The target is the flagellar protein FliL from Methylococcaceae; the sequence shown may be only one domain of it.

Target sequence: MRLSVLLLSFLLMSSWAYANEGSSSGEGGMEYLEITPKITVNLAEPRSYLLVNVQLLAEGPKAVEKLKKHMPAIKHELIMLLSGRSTDSIQTMEQREALRKETAAAIKKTLEHYEDSDGFRDAFFSEFLINY

Starting nanobody, numbered sequentially along the chain: QVKLEESGGGSVQAGGSLRLSCAASGHIYDIRMMGWFRQVPGKEREGVARIKVKYGTTWYADSVRDRFTISQDNAKNTVYLQMNSLKLEDTAIYYCTLEMAVSPSRRGILDVWGQGTQVTVSS

Predicted starting complex, target first:
Amino acid sequence: MRLSVLLLSFLLMSSWAYANEGSSSGEGGMEYLEITPKITVNLAEPRSYLLVNVQLLAEGPKAVEKLKKHMPAIKHELIMLLSGRSTDSIQTMEQREALRKETAAAIKKTLEHYEDSDGFRDAFFSEFLINY
Amino acid sequence: QVKLEESGGGSVQAGGSLRLSCAASGHIYDIRMMGWFRQVPGKEREGVARIKVKYGTTWYADSVRDRFTISQDNAKNTVYLQMNSLKLEDTAIYYCTLEMAVSPSRRGILDVWGQGTQVTVSS
């Protein structure tokens, strides 16, 4: 049903993106921006680490550009937020969802510091790997 | 690496049905759980349904109990969400999620999330 996503969720298919499936979110709609490379931090226990693939959800191309502009500050905040946590504090799906919410809030606060938070909507972990 | 691909989203009138699919591919070792979350723009993401792959044990959010059914096809590393009696409030982006063990020789947990598929329910 690739065509159904194109037609029914947005009648203003301006020219291309959504009609071409999968890559059409840039028409003033929601767009994901992947933080690359994946973030790796040490956890509290010896030889344990966390690797996350973070996706930022933004509405509109201006919001995407602001995220790119502040990417170094965002990455720094994420490293500080995630480093040194105990593996016990991120074991359950509920604990990991709480950390995701905290991450999204920290990114928003960083953007607000620069007065560039308009259009930022959320952050997601597309991959969350605990190795211990 | 492990990837999740959702499909089956779209628009439907209230009272209608949709069936979502999510296939896992890549270096799959030992899937413990697969499931679905959803997010309405401006609201927090919420769990919808989960299945423990080995035992077939299911969980449902109260808001979808008796209307949604999660099922699995272990041969294809695929889960399905049958959504019946859809309501306007079911309009959301639906995300597939997977939790698995990292390897037999090392302890660890890997969570993977799909990109989401839009479900729109209209009156």
């Amino acid at each position: 049903m690739r065509l159904s996503v194109l037609l029914l969720s947005f009648l203003l298919m301006s020219s291309w993106a959504y009609a071409n499936e999968g890559s059409s979110s840039g028409e003033g709609g929601m767009e994901y921006l992947e933080i690359t490379p994946k973030i790796t931090v040490n956890l509290a226990e010896p030889r344990s680490y966390l690797l996350v693939n973070v996706q930022l959800l933004a509405e509109g191309p201006k919001a995407v550009e602001k995220l790119k502009k502040h990417m170094p500050a965002i990455k720094h905040e994420l490293i500080m937020l995630l480093s040194g946590r105990s593996t016990d504090s991120i074991q359950t799906m509920e604990q990991r969802e709480a950390l995701r919410k905290e991450t999204a809030a920290a990114i928003k606060k960083t953007l607000e510091h620069y007065e560039d938070s308009d259009g930022f909507r959320d952050a997601f972990f597309s991959e969350f790997l605990i190795n211990y | 690496q492990v990837k999740l691909e959702e499909s089956g989203g779209g628009s439907v009138q209230a009272g209608g049905s949709l069936r979502l699919s999510c296939a896992a591919s890549g270096h799959i070792y030992d899937i413990r759980m697969m499931g679905w979350f959803r997010q309405v723009p401006g609201k927090e993401r919420e769990g919808v349904a989960r299945i423990k792959v080995k035992y077939g044990t299911t969980w449902y959010a109260d808001s979808v109990r008796d209307r949604f059914t999660i099922s699995q096809d272990n041969a294809k590393n695929t889960v399905y969400l049958q959504m019946n009696s859809l309501k306007l409030e079911d309009t959301a982006i639906y995300y597939c999620t997977l939790e698995m063990a990292v390897s037999p020789s090392r302890r660890g947990i890997l969570d993977v999330w799909g990109q989401g598929t839009q479900v729109t329910v209209s009156s």

Every structure and every verdict on binding below is computed, and nothing has been measured.

## Round 1: I109L

I109 sits in CDR3, and this replacement gives it a leucine. The predicted effect is positive, and I109L is carried forward into the parent. In the starting model, I109 lies against the target's Q91 and I130, and its backbone hydrogen-bonds to the backbone of I130. L109 keeps that backbone bond and the contact with I130, but touches R96 instead of Q91. Nearby, the side chain of the binder's R107 gains a hydrogen bond to the backbone of the target's Y132. Leucine has the same size and greasiness as isoleucine but a different branching, so the likely benefit is one of shape.

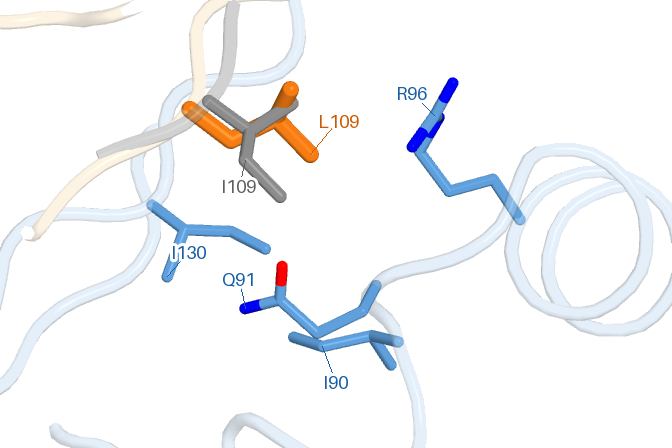
I109L in close-up, with the old side chain in gray, the new one in orange and the target's I90, Q91, R96 and I130 in blue. In every panel, a dashed line is a polar contact in that particular model; the text counts only contacts that most of the models share.

## Round 2: M33E

In CDR1, M33 is replaced by glutamate. The prediction hardly moves, so the parent stays as it is. M33 rests against the target's M93, one sulfur-containing, greasy side chain on another. E33 has no lasting contact with the target. Elsewhere the changes are mixed: the backbone of R107 gains a hydrogen bond to Q91 and L109 touches Q91 again, while the side chain of R107 loses its bond to the backbone of Y132. These small exchanges may offset the missing methionine contact, which in any case seems to contribute little.

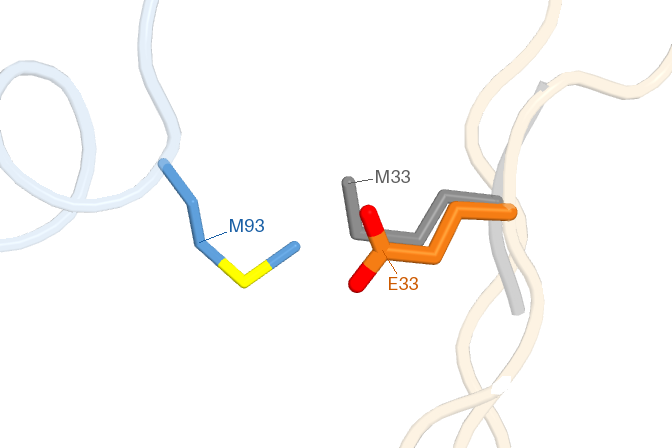
M33E in close-up, with the target's M93.

## Round 3: L110I

The CDR3 residue L110 becomes isoleucine, its isomer. A large predicted loss follows, and the parent keeps its leucine. L110 sits against the target's E127 and L129, in the strand that CDR3 runs beside. With I110 the model no longer settles on a trustworthy placement, so there are no new contacts to compare. Because the two side chains are equal in size and greasiness, the likeliest culprit is the branch that isoleucine carries close to the backbone.

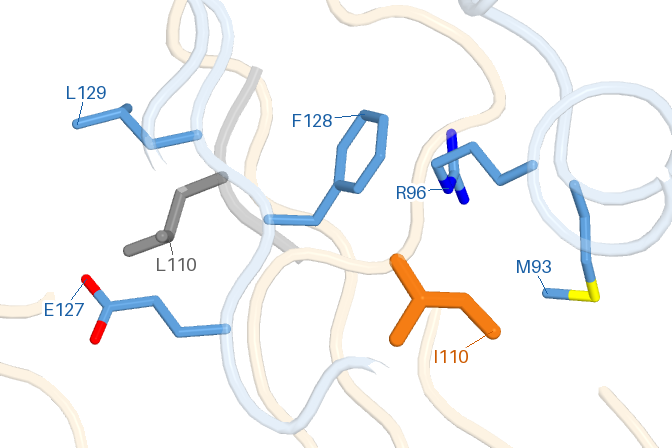
L110I in close-up, the variant laid onto the earlier design's pose, with the target's M93, R96, E127, F128 and L129.

## Round 4: G108V and L109I

Two neighbors in CDR3 change together: G108 to valine, and L109 back to the isoleucine of the starting design. The modelled interface deteriorates badly, and neither replacement is kept. In the parent, G108 only grazes the target's I130, while L109 lies against R96 and I130 and holds the backbone bond to I130. The double variant has no reliable pose, so its contacts cannot be read. Valine adds bulk where there was no side chain, which may crowd the loop, but the pair was tested as one and the blame cannot be divided.

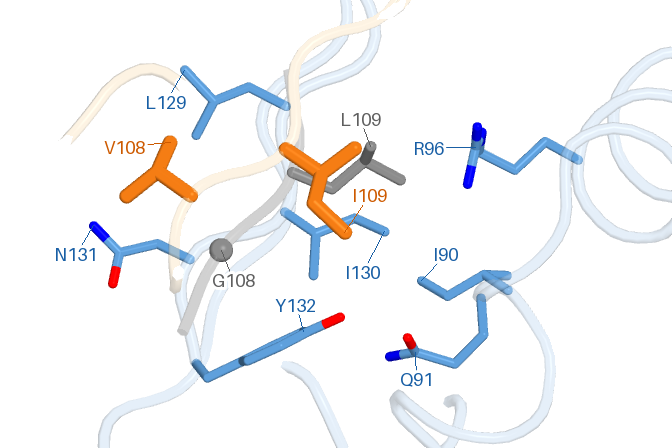
G108V and L109I in close-up, with the target's I90, Q91, R96, L129, I130, N131 and Y132.

## Round 5: R50H and L109V

Here R50 in CDR2 turns into histidine and L109 in CDR3 into valine. The predicted loss is large, and the parent is unchanged. R50 lies along the target's M93, and H50 makes no steady contact. V109 keeps its backbone bond to I130 but no longer touches the side chains of R96 and I130. The binder also shifts on the target, and two contacts disappear: that of the framework residue P41 with M30, and the bond from the side chain of R107 to the backbone of Y132. Valine is shorter than leucine, which would explain the lost reach at 109, though the share of each replacement remains unknown.

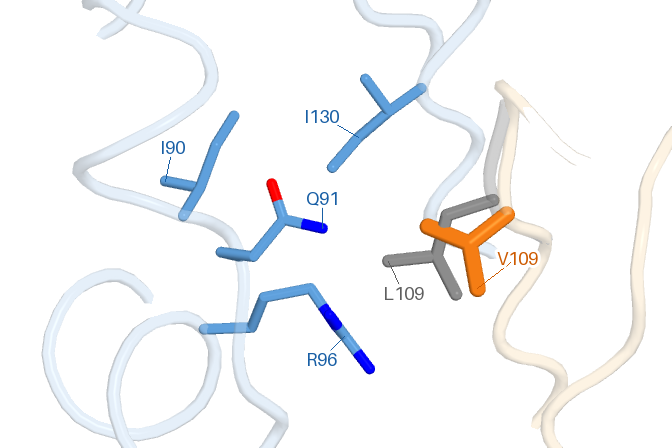
L109V in close-up, with the target's I90, Q91, R96 and I130.

## Round 6: R107S and L110F

Both replacements fall in CDR3, with R107 becoming serine and L110 becoming phenylalanine. Together they bring a large predicted loss, and the parent stands. R107 is busy at the target's Y132: it lies against that residue, and both its backbone and its side chain hydrogen-bond there. L110 meets E127 and L129. No dependable pose emerges for the variant. Serine is too short to replace arginine's reach, and phenylalanine is bulkier than leucine, so either change could plausibly do harm, and this round cannot tell them apart.

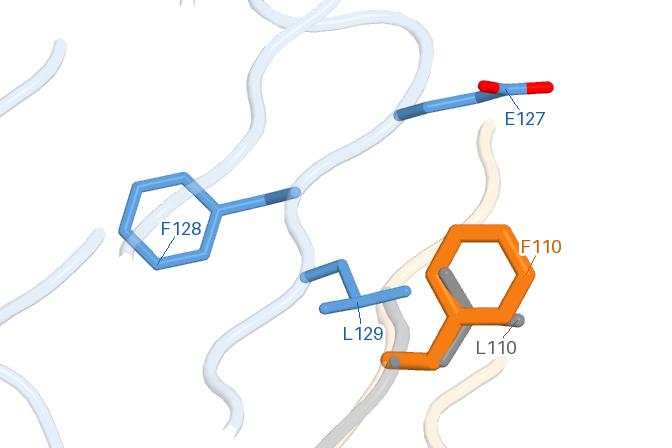
L110F in close-up, with the target's E127, F128 and L129.

## Round 7: D111E

D111, near the end of CDR3, is lengthened to glutamate. This is a predicted gain, and E111 joins the parent. Aspartate already forms a salt bridge with the target's R96 and a backbone-to-backbone hydrogen bond with F128, and glutamate keeps both. The binder shifts a little: L109 regains its contact with Q91, while P41 loses M30 and the side chain of R107 loses its bond to the backbone of Y132. As the contacts at 111 itself look the same, they do not explain the gain; the extra carbon may simply let the acid meet R96 more comfortably.

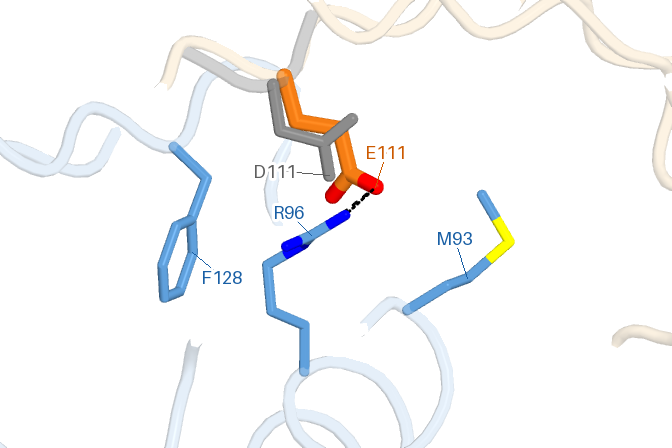
D111E in close-up, with the target's M93, R96 and F128.

## Round 8: G108V and L109I

The pair from round 4 returns, now on a parent that carries E111. Once more the predicted effect is strongly negative, and G108 and L109 stay. This time there is a pose to examine. V108 gains contacts with the target's L129 and N131, and I109 keeps the backbone bond to I130. But I109 now leans on Y132 rather than on Q91, R96 and I130, and with the binder displaced, R50 loses M93. New contacts at 108 evidently do not make up for the rearrangement, and the two replacements are still not separated.

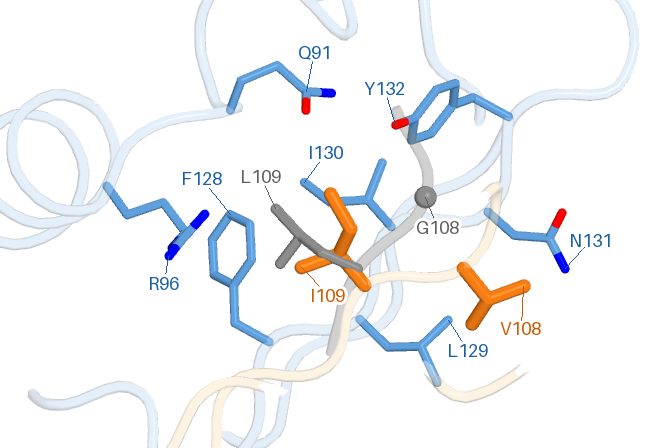
G108V and L109I in close-up, with the target's Q91, R96, F128, L129, I130, N131 and Y132.

## Round 9: E111G

Glycine takes the place of E111, removing the whole side chain. The modelled interface deteriorates sharply, and the parent retains its glutamate. The backbone bond to F128 survives, but the salt bridge and the contact with R96 are gone. The binder moves, and several contacts change. R45 now meets E97, T97 meets M93 and W113 meets F125, whereas R50 loses M93, Y95 loses its hydrogen bond to Y32, and L109 loses R96. The simplest reading is that R96 needs a negatively charged partner, which the backbone bond alone cannot replace.

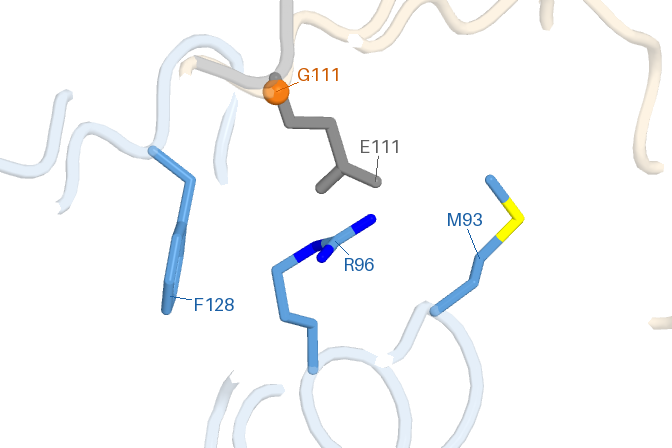
E111G in close-up, with the target's M93, R96 and F128.

## Round 10: L109D

L109 is exchanged for aspartate, a small charged residue in place of a greasy one. A large predicted loss results, so leucine remains in the parent. D109 holds on to the backbone bond with I130 but gives up the side-chain contacts with Q91, R96 and I130. As the binder shifts, E99 loses its salt bridge with R96, E111 no longer lies against R96, and R107 comes away from Y132. An acid might have been expected to welcome nearby R96, yet the model shows no such pairing; what it shows is the loss of leucine's greasy surface.

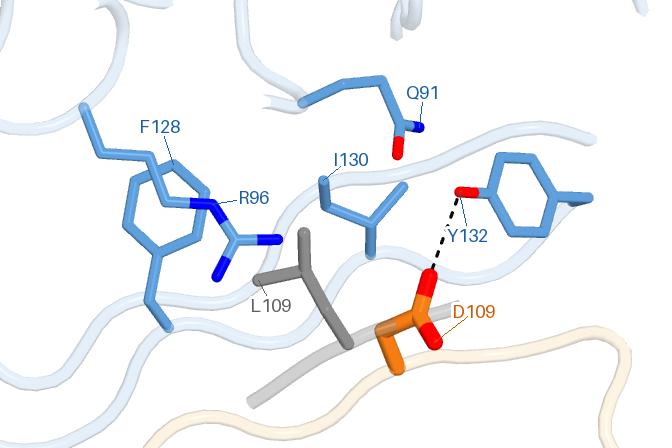
L109D in close-up, with the target's Q91, R96, F128, I130 and Y132.

## Round 11: T97V and G108S

Two CDR3 positions change at once, T97 to valine and G108 to serine. The modelled interface improves, and both replacements enter the parent. T97 has only a glancing contact with the target's M93, which V97 meets more fully. S108, like the glycine before it, stays at the margin, near L129, I130, N131 and Y132. In the shifted pose, the side chain of R106 bonds to the backbone of R47 and touches N131, and R107 pairs backbone to backbone with Y132. On the other side of the ledger, Q39 loses its hydrogen bond to D122, and L109 loses its contacts with Q91 and the side chain of I130. A greasier residue beside M93 makes sense, but the gain belongs to the pair.

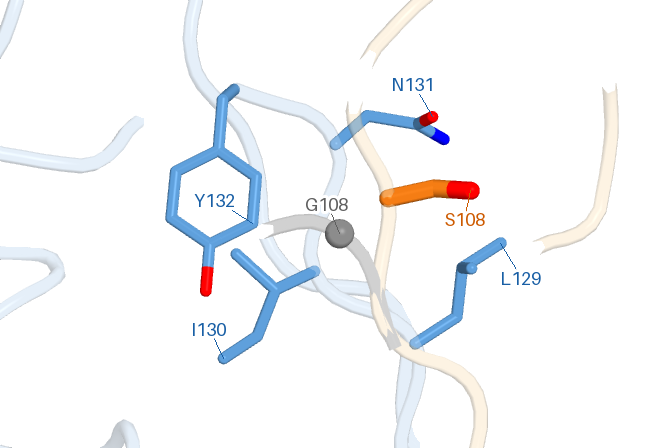
G108S in close-up, with the target's L129, I130, N131 and Y132.

## Round 12: E99D

E99 in CDR3 is shortened to aspartate. The outcome is predicted to be much the same, and the parent keeps E99. Glutamate touches the target's M93 and forms a salt bridge with R96; D99 has the same charge but shows no steady contact with either, and the binder shifts slightly. The interface seems able to spare this salt bridge, perhaps because E111 also pairs with R96.

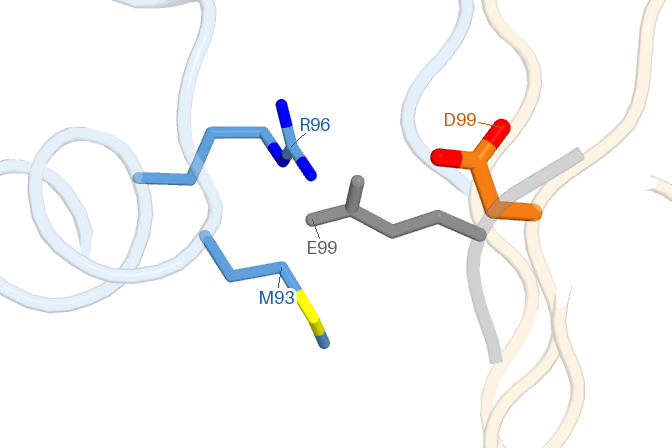
E99D in close-up, with the target's M93 and R96.

## Round 13: V102Q

At V102, also in CDR3, greasy valine gives way to polar glutamine. No real change is predicted, and the replacement is not adopted. Both side chains lie against the target's L129, and with Q102 the neighboring S108 also comes to touch N131. Glutamine's longer chain can apparently cover L129 about as well as valine does, so greasiness does not seem essential here.

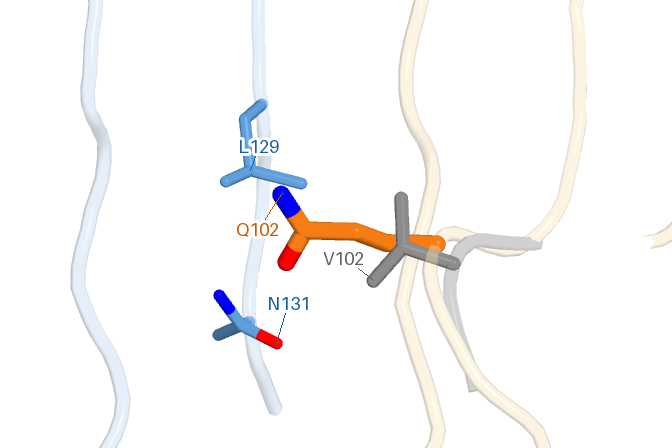
V102Q in close-up, with the target's L129 and N131.

## Round 14: L110W

Tryptophan, the largest side chain, replaces L110. The predicted effect is strongly negative, and the parent is left alone. On contacts alone this is puzzling: W110 still meets the target's E127 and L129, and adds a hydrogen bond to E127. The binder shifts, however, and the likely reason is that so bulky a ring system does not fit where leucine did.

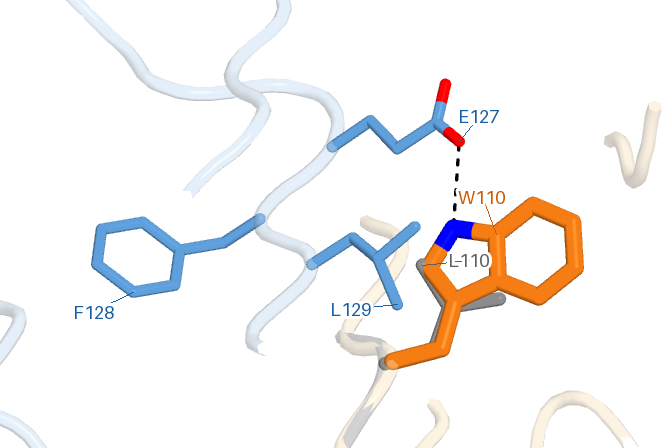
L110W in close-up, with the target's E127, F128 and L129.

## Round 15: R106Y

R106 in CDR3 becomes tyrosine, trading a long charged chain for an aromatic ring. It brings a predicted loss, though not one of the largest, and R106 stays in the parent. The arginine side chain hydrogen-bonds to the backbone of the target's R47 and lies against N131. Y106 keeps the contact with N131 but not the bond to R47, and the pose shifts. Losing that bond is the plainest explanation.

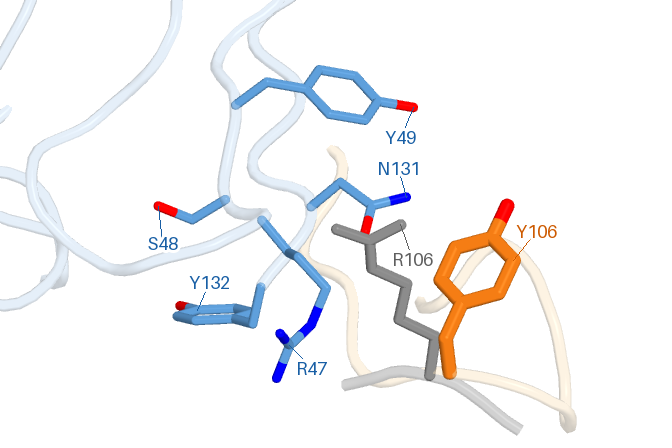
R106Y in close-up, with the target's R47, S48, Y49, N131 and Y132.

## Round 16: E111Y

E111 is replaced by tyrosine, which is large and aromatic but uncharged. The predicted loss is large, and the parent does not change. Y111 still touches R96, adds a contact with F128 and keeps its backbone bond there, but the salt bridge is gone. With the shift in pose, R106 loses both R47 and N131, and R107 loses its backbone pairing with Y132; S108 gains a contact with N131 and a side-chain bond to the backbone of Y132. Contact with R96 without a negative charge appears not to be enough.

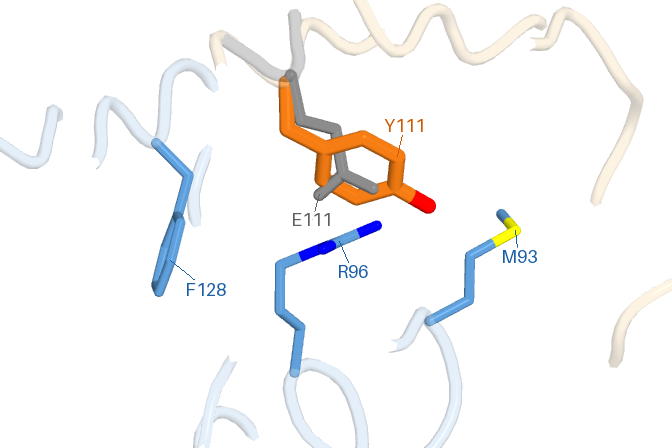
E111Y in close-up, with the target's M93, R96 and F128.

## Round 17: L110V

L110 is trimmed to valine, one carbon smaller. The modelled interface deteriorates greatly, and leucine is retained. V110 still reaches the target's L129 but not E127. The binder shifts, and V102 loses L129 while R106 loses N131; a new contact between E44 and K101 does not compensate. Valine is probably too short to fill the space that leucine occupies.

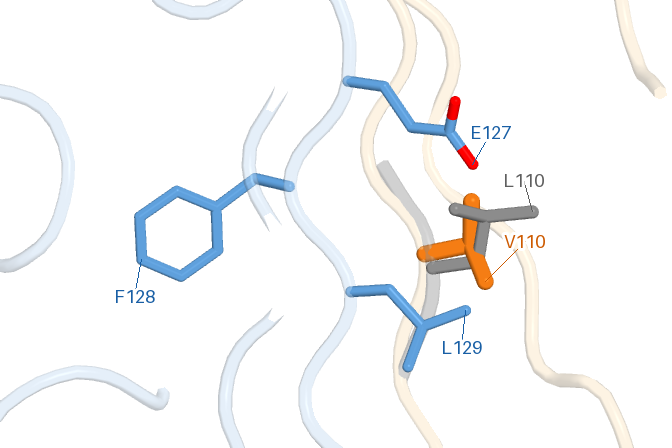
L110V in close-up, with the target's E127, F128 and L129.

## Round 18: R106L

The last position to change is R106, where leucine removes the charge and the hydrogen-bonding ability. A predicted loss follows, plain rather than severe, and the replacement is dropped. L106 gives up both the bond to the backbone of R47 and the contact with N131, and now only skims Q91. R107 finds a salt bridge with D88 and a backbone bond to Q91, and S108 bonds to the backbone of Y132, but R107 loses its backbone pairing with Y132. Leucine cannot form the polar bond that arginine made to R47.

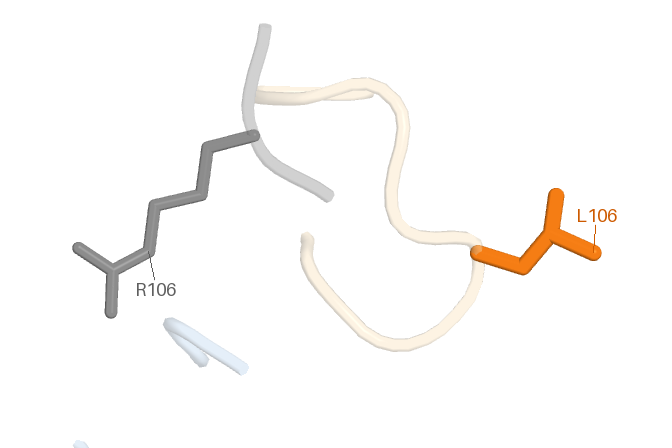
R106L in close-up, the old binder laid onto the new pose, with no target residue close enough to be drawn.

## The design that stands

The best design is the parent from round 11, which carries I109L, D111E, T97V and G108S. Its predicted gain over the starting nanobody is large, and its modelled interface is a confident one.

Final sequence: QVKLEESGGGSVQAGGSLRLSCAASGHIYDIRMMGWFRQVPGKEREGVARIKVKYGTTWYADSVRDRFTISQDNAKNTVYLQMNSLKLEDTAIYYCVLEMAVSPSRRSLLEVWGQGTQVTVSS

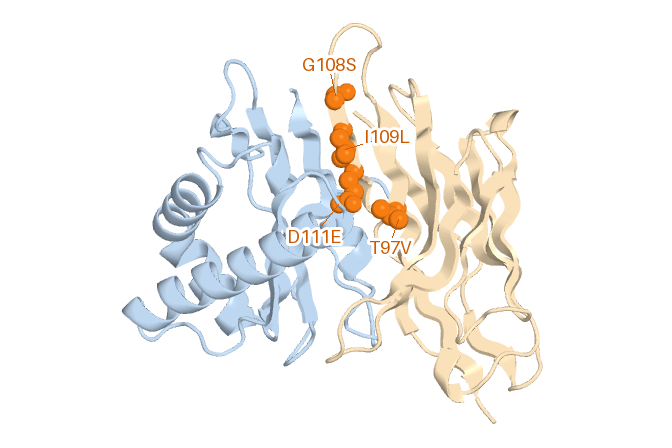
The whole final complex, with the target in pale blue, the binder in pale orange and the side chains that differ from the start as orange spheres.

## What this target wants from a binder

The predictions favor a CDR3 that runs along the target's strand from S126 to N131, held by backbone hydrogen bonds from 109, 111 and the framework residue W113. Those bonds are not sufficient: several variants keep them at 109 or 111 and are still predicted to be much weaker.

Position 110 is the least forgiving. It favors leucine against E127 and L129; isoleucine, valine and tryptophan each bring a large predicted loss, as does phenylalanine, though that came with R107S. Position 109 also favors leucine. It is predicted to be better than isoleucine in the starting design, and aspartate is to be avoided. Valine looks poor too, but was tried only alongside R50H.

Position 111 calls for a negative charge facing R96, with glutamate favored over aspartate, and glycine or tyrosine best avoided. Position 106 favors arginine, which can bond to the backbone of R47 and lie against N131; tyrosine and leucine are both predicted to be worse. R107 is worth keeping for its contacts at Y132, although its own importance was never isolated.

At 97 and 108, valine and serine are favored as a pair, with the credit undivided. Valine at 108 looks unwise, but it was only ever tested together with isoleucine at 109. Positions 33, 99 and 102 tolerate the single changes tried there, so they offer the most freedom for adjusting other properties of the binder.